A minibinder against a BC1872 family protein from Priestia

We begin with an 84-residue minibinder that lays two helices against the strands and loops of its target, a BC1872 family protein from Priestia.

The starting design: SAAKKAIVNKILANLEKEGKEVAKVAVKAGGSEEEQENFKRKFKEATKKKIKELTGEEASKEVDKEIDRILERIIEKEFEAAAN

The target: MENKEIDRLIIDKVLELPYHETEWFGYWVVLKEGQLSTLFSPSSNIQDAWIVLEKFKEKDFLYTVQNQVGGNYEVSLTDWGGMCSTFRGVNESLPLAICQASLKAKGIEIN

A model of the two together, with the target as the first chain:
Amino acid sequence: MENKEIDRLIIDKVLELPYHETEWFGYWVVLKEGQLSTLFSPSSNIQDAWIVLEKFKEKDFLYTVQNQVGGNYEVSLTDWGGMCSTFRGVNESLPLAICQASLKAKGIEIN
Amino acid sequence: SAAKKAIVNKILANLEKEGKEVAKVAVKAGGSEEEQENFKRKFKEATKKKIKELTGEEASKEVDKEIDRILERIIEKEFEAAAN
């Protein structure tokens, strides 16, 4: 799955925010009425990916971020208030690992 | 080089086209002065990144100034029109 599609799915399915797609300059997200967001690319930008993690923290998810031997990162999200299900993303890119876990928590499978 | 200059000009043309589209959305969403400055800063950063990505070189001082002129023109036309 391409990073641009991952970004679209994060905005649409995880954050559930209105957005505008540009051909050359990525996604622009409406954070709330009267406020157009920044260029948003959680698949490649750690600051943007962290915003995604904070959304899960606001929903009472527990998260972990761990590095592994061999250079991968593992991100886990656990729904503490529900079935205590754990959703994991593993990637050499920390932003991608965050996106993978986040989409899995929303029932979206990615590669 | 002439090839790299042509690439830069295409990027700037798309900045103007797509920048206008995003500015119209920003105006509908409220268009505060803070959002205008954020819009300019982020689009300038994105444009400079695209230039480096496609040419392998940083934007020149002249190109940097042209980016500013394009963004200011977009702000003036899209945000000023909405204020009137």

Every structure and outcome here is a computed prediction, untested by experiment.

Binder K10, I11, N14, K50 and L54 gather around target W24. Binder L15, V22 and F43 cover two more target rings, F25 and W28, while binder E18 and E35 hydrogen-bond to the target's backbone. This design is our first lead, and each variant mutates the current lead.

1. We change V to F at position 22, in helix 1, where valine rests on target W28. Here the mutation lowers predicted binding. The variant has no reliable pose, so we can only suspect that the ring is too bulky.

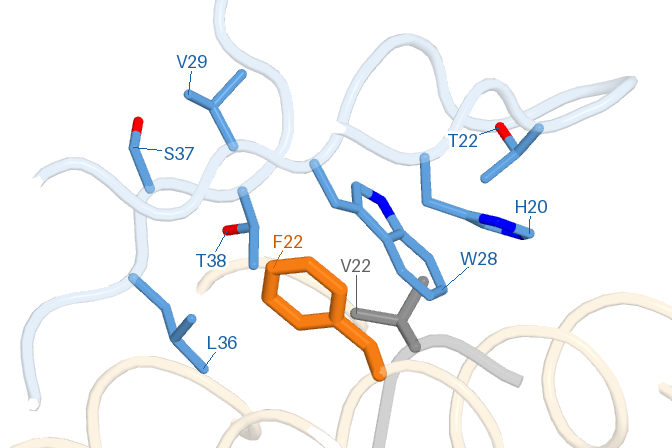
V to F at position 22 near target H20 and W28, with the old side chain gray, the new one orange and target residues blue. Only one of the repeated predictions is pictured each time, with dashes for its possible hydrogen bonds; the text goes by what most predictions agree on, which may be fewer bonds.

2. Take E to L at position 18. This helix 1 glutamate lies along target T22 through F25, hydrogen-bonding to the backbone of E23 and W24 despite E23's like charge. Predicted affinity goes down, and the binder's placement becomes uncertain. Leucine cannot make those bonds, which probably outweigh the repulsion.

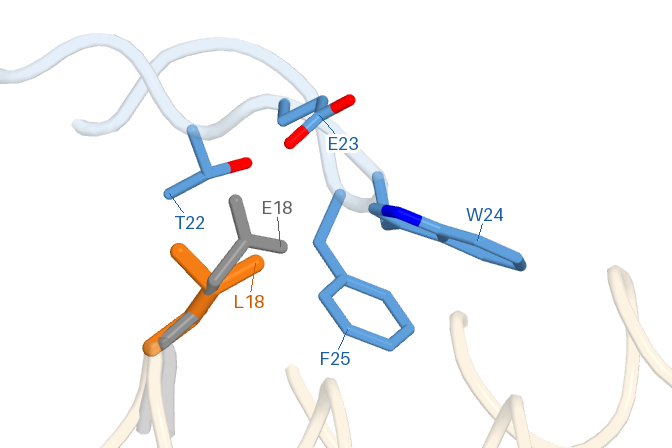
E to L at position 18, overlaid on the earlier pose beside target T22 through F25.

3. Now we pair E to R at position 18 with V to T at position 22, residues that meet the target's E23 loop and W28, respectively. Grafting these onto the current lead greatly loosens its modelled grip. No dependable pose emerges. Arginine complements E23's charge, but presumably cannot replace glutamate as a hydrogen-bond acceptor; the more polar threonine may also cost something.

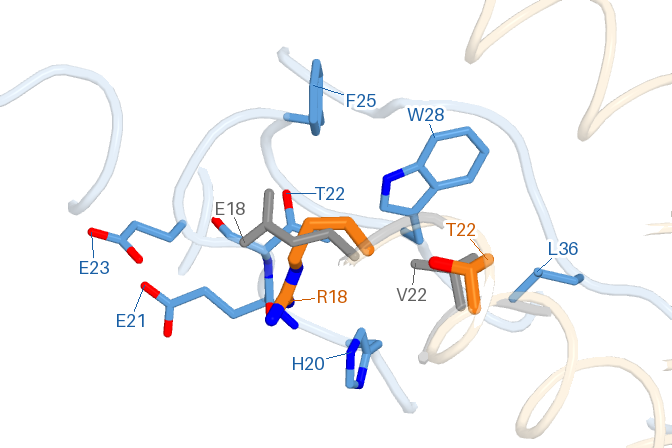
E to R at position 18 and V to T at position 22, overlaid on the earlier pose near target E23 and W28.

4. In helix 2, we change E to Q at position 35 and T to K at position 47. The glutamate touches target Q35 and L36, bonding to the latter's backbone; the threonine grazes target F25. This variant's predicted engagement fades. Without a trustworthy pose, the contacts cannot tell us why.

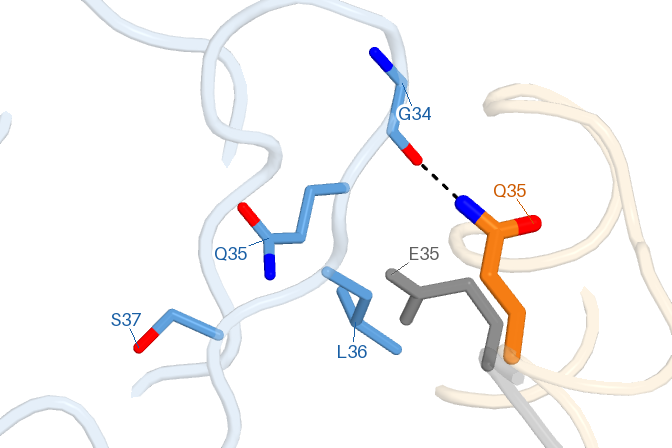
E to Q at position 35, with target G34 through S37.

5. Next come I to W at position 11, which sits against target W24, and T to K at position 47, at the edge of target F25. With these mutations, the binder is expected to bind far less strongly. Its pose is unresolved, though either larger side chain could crowd the target's rings.

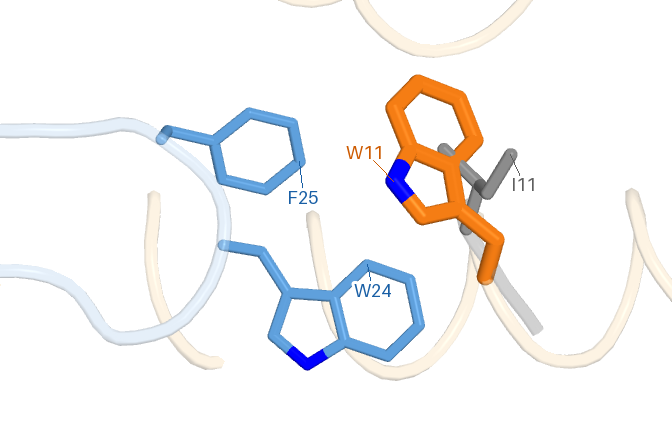
I to W at position 11, overlaid on the earlier pose beside target W24 and F25.

6. We combine E to M at position 18, on the target's E23 loop, with F to Y at position 43, against target F25 and W28. Here the pair lowers predicted binding. No clear placement results. Losing glutamate's bonds is again plausible, but the added hydroxyl may contribute.

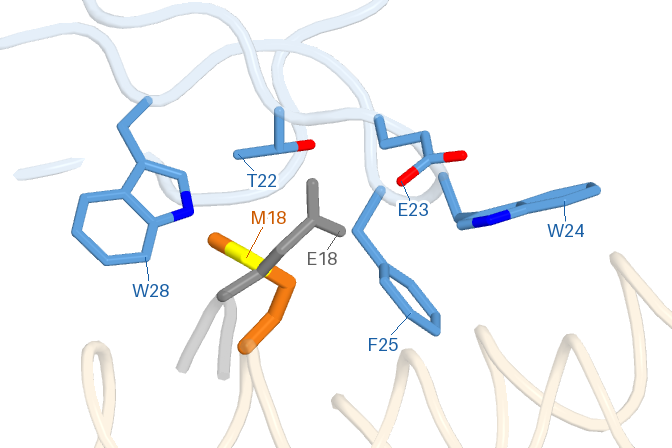
E to M at position 18, with target T22 through F25 and W28.

7. Consider F to M at position 43, where helix 2 presents a ring to target F25 and W28. Predicted affinity goes up sharply, and this becomes the current lead. Methionine keeps both partners, and its flexibility may let the helix settle better. Elsewhere, binder E35 trades its bond to target L36 for bonds to S37, and binder E34 reaches L36. Binder A26 and A29 let go of target L36 and G34, respectively.

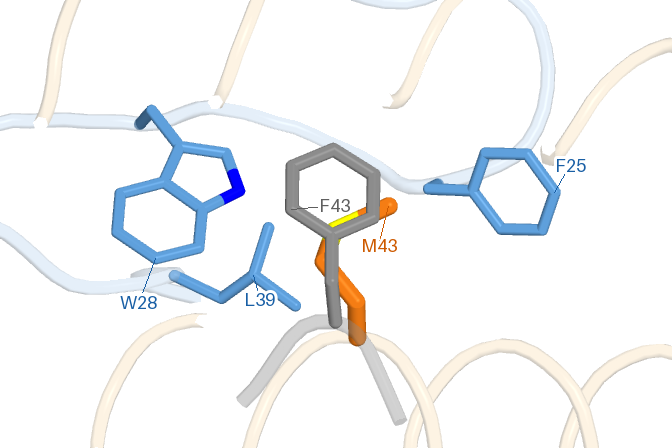
F to M at position 43, with target F25, W28 and L39.

8. We follow with M to Y at position 43, still facing target F25 and W28. Grafting this onto the current lead greatly loosens its modelled grip. Tyrosine touches both rings and target L39, but binder N14 loses its bond to target W24, and binder K42 leaves target W28. A rigid ring here probably displaces other contacts.

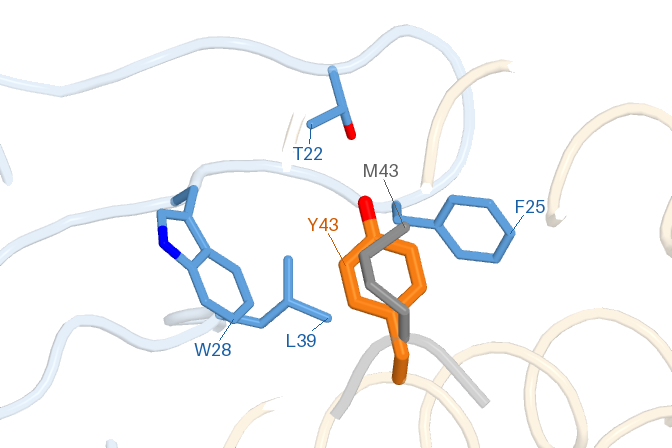
M to Y at position 43, among target F25, W28 and L39.

9. Now take N to R at position 14 and T to S at position 47. The asparagine leans on target W24 and hydrogen-bonds to it; the threonine brushes target F25. Predicted engagement remains about steady, and we keep the current lead. Arginine contacts target W24 and F25 and forms a salt bridge with E23, perhaps offsetting the lost bond. Serine stays peripheral.

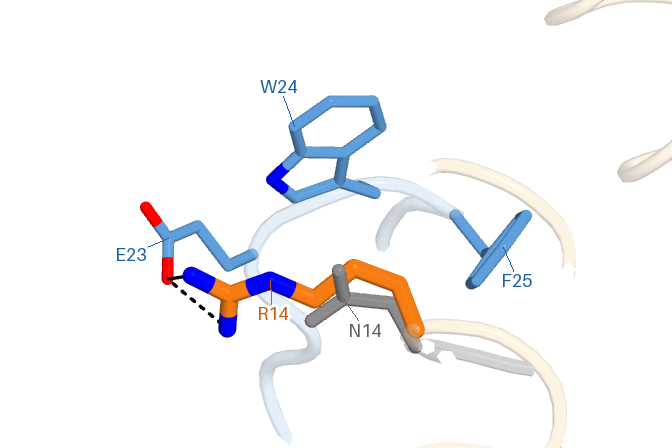
N to R at position 14, with target E23, W24 and F25.

10. We change L to A at position 15 and A to T at position 46, both against target F25. So altered, the binder is expected to bind far less strongly. Both still reach F25, but binder I11 no longer does, and binder E34 and E35 each lose a contact. Shrinking one side while enlarging the other may distort the ring's pocket.

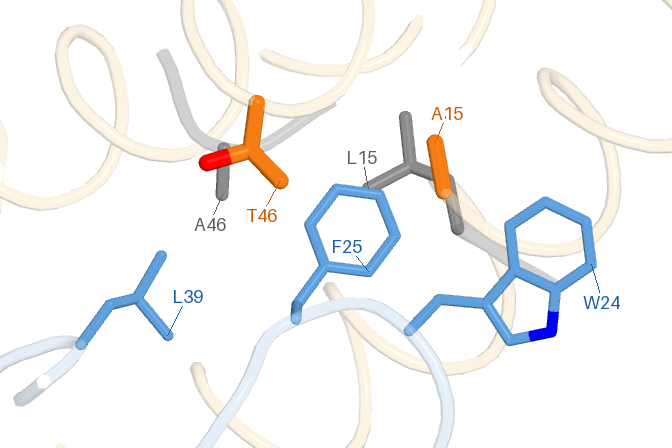
L to A at position 15 and A to T at position 46, with target W24, F25 and L39.

11. Next is N to L at position 14, the hydrogen-bond partner of target W24. Here the mutation lowers predicted binding substantially. Leucine still touches W24 but cannot bond to it, and binder E35 loses a bond to target S37. Unlike arginine, it seems to offer nothing in exchange.

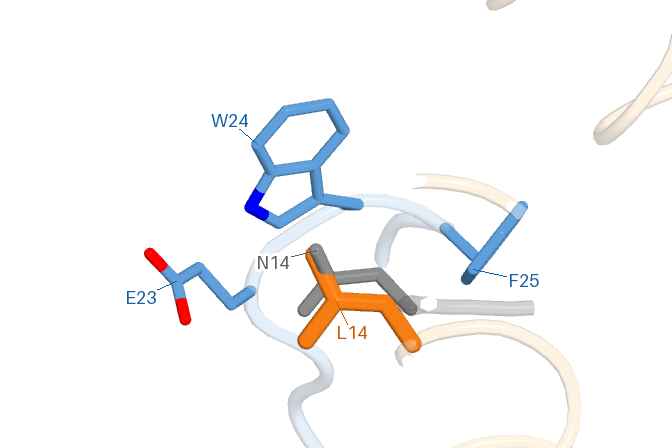
N to L at position 14, beside target E23, W24 and F25.

12. We change E to V at position 35, where glutamate contacts target L36 and bonds to the backbone and side chain of S37. Predicted affinity goes down sharply. The pose is uncertain, but a short, nonpolar valine cannot supply those bonds, which probably explains the loss.

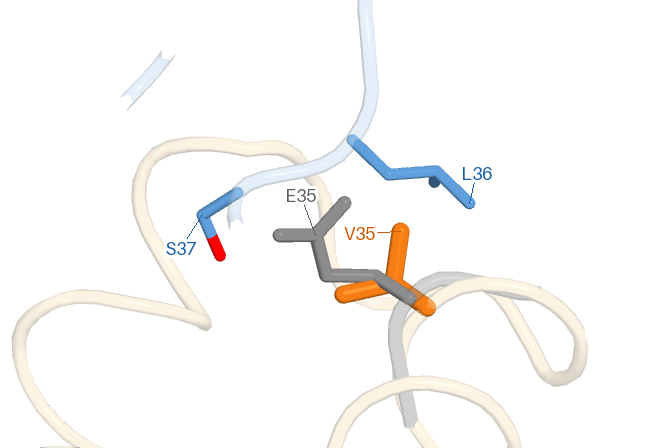
E to V at position 35, overlaid on the earlier pose near target L36 and S37.

13. Take V to W at position 22, on target W28, with A to V at position 26, which skims target S37. Grafting these onto the current lead greatly loosens its modelled grip. No convincing pose remains. As with phenylalanine earlier, this stretch of helix 1 may lack room for bulk.

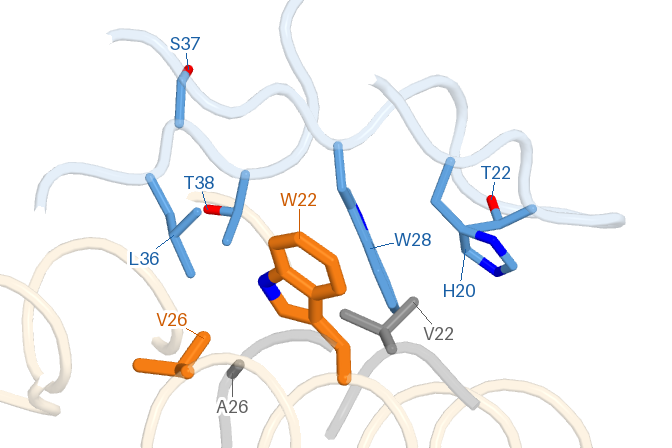
V to W at position 22 and A to V at position 26, near target W28, L36 and S37.

14. Consider N to L at position 38, where asparagine meets target L36 and bonds to the backbone of S37. Predicted engagement remains roughly steady, and the current lead stands. Leucine only grazes target L36 through T38, and some packing elsewhere disappears. A new backbone bond between binder A29 and target Q35 may compensate.

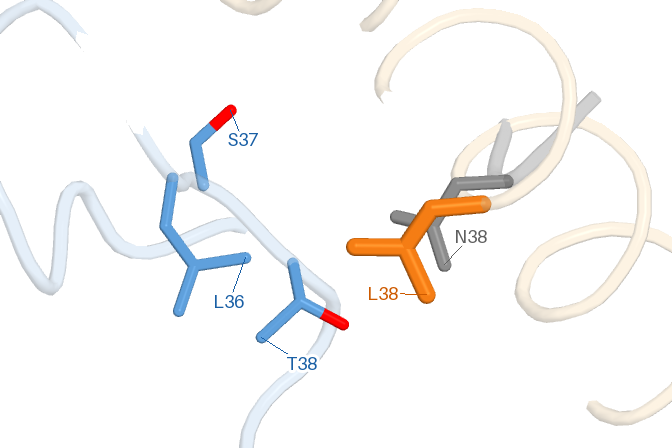
N to L at position 38, with target L36, S37 and T38.

15. We pair E to A at position 34 with E to Q at position 35. Both glutamates touch target L36, and the second bonds to S37. With these mutations, the binder is expected to bind more strongly, and it becomes the current lead. Those contacts persist, glutamine adds packing against S37, and binder N38 gains a bond to target T38. Shedding two charges may suit this uncharged patch, though we cannot credit either mutation alone. Glutamine fared differently in variant 4, with another partner mutation and another lead.

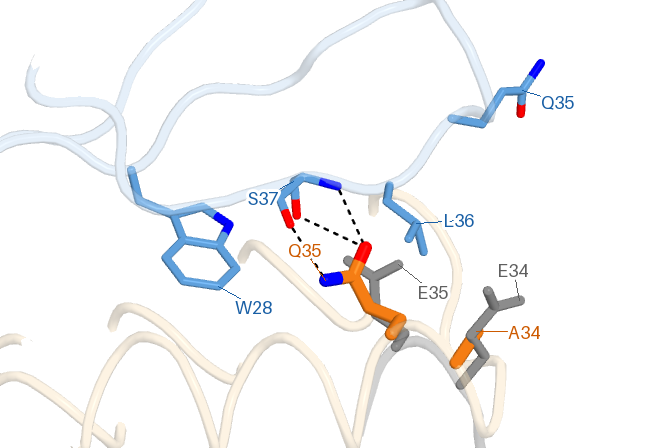
E to A at position 34 and E to Q at position 35, near target Q35, L36 and S37.

16. Now we change K to R at position 20, which has no stable target contact, and A to K at position 46, against target F25. Here the pair lowers predicted binding substantially. Arginine stays uninvolved. Lysine keeps F25, reaches target L39 and bonds to S41, but binder Q35 loses its packing against target S37. The longer side chain may shift helix 2.

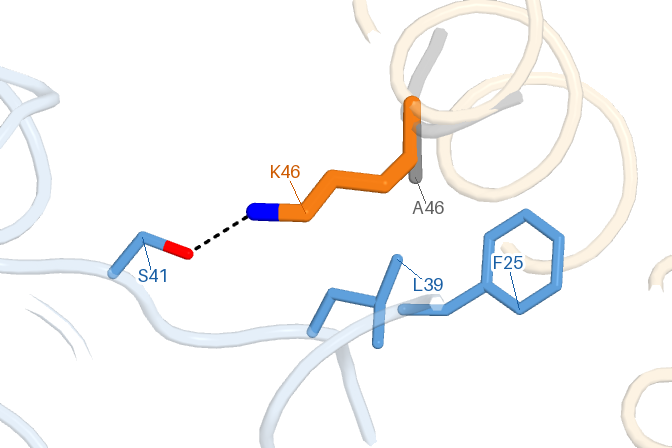
A to K at position 46, with target F25, L39 and S41.

17. We combine N to Q at position 14, bonded to target W24, with A to K at position 46, resting on target F25. Predicted affinity goes down sharply, with no reliable pose. Glutamine's extra length could misalign the hydrogen bond, but the lysine is also a suspect.

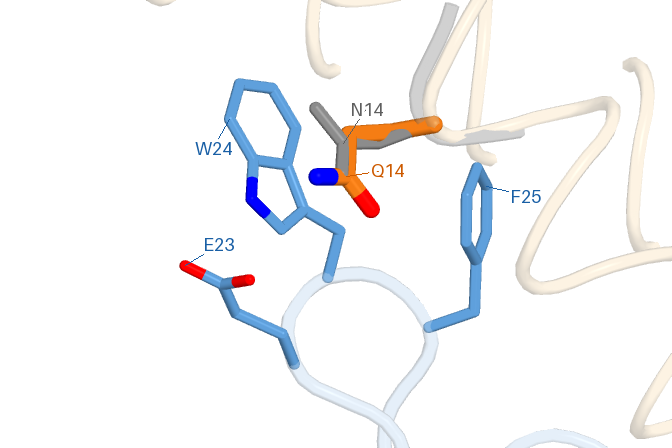
N to Q at position 14, near target E23, W24 and F25.

18. Take A to K at position 46, on target F25, with K to L at position 48, which makes no lasting target contact. Grafting these onto the current lead loosens its modelled grip. Leucine stays off the interface, while lysine touches target F25 and L39. Binder A29 gains backbone bonds, yet binder Q35 again loses packing against target S37. The lysine, shared by three weaker predictions, is the likeliest cause, though it is never tested alone.

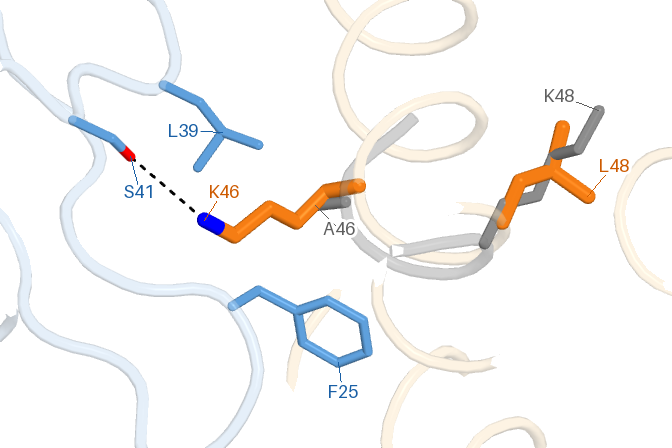
A to K at position 46 and K to L at position 48, with target F25, L39 and S41.

The best design overall is variant 15, carrying F to M at position 43, E to A at position 34 and E to Q at position 35. It is predicted to bind far better than the start, with a confidently modelled interface.

Its sequence: SAAKKAIVNKILANLEKEGKEVAKVAVKAGGSEAQQENFKRKMKEATKKKIKELTGEEASKEVDKEIDRILERIIEKEFEAAAN

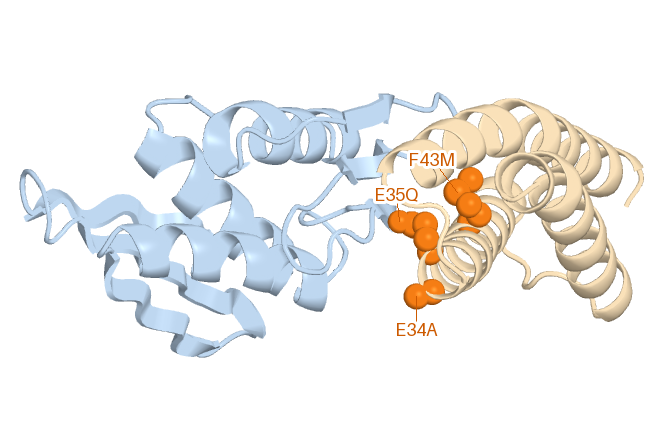
The whole final complex, with the target pale blue, the binder pale orange and side chains that differ from the start as orange spheres.

So what does this target want? The predictions favor a close-fitting, largely nonpolar surface around its W24, F25 and W28, built from binder I11, L15, V22, F39, M43, A46 and L54. The clearest preference is for flexible methionine over an aromatic ring at position 43.

Around that core, they favor hydrogen bonds: binder E18 to the target's loop backbone, binder N14 to target W24, and binder Q35, alongside a small A34, to target S37. Arginine appears tolerable at position 14, as does leucine at 38. The predictions argue against nonpolar replacements at binder positions 14, 18 and 35, against aromatic bulk at 22 and, from paired mutations only, against larger side chains at 11, 26, 46 and 47.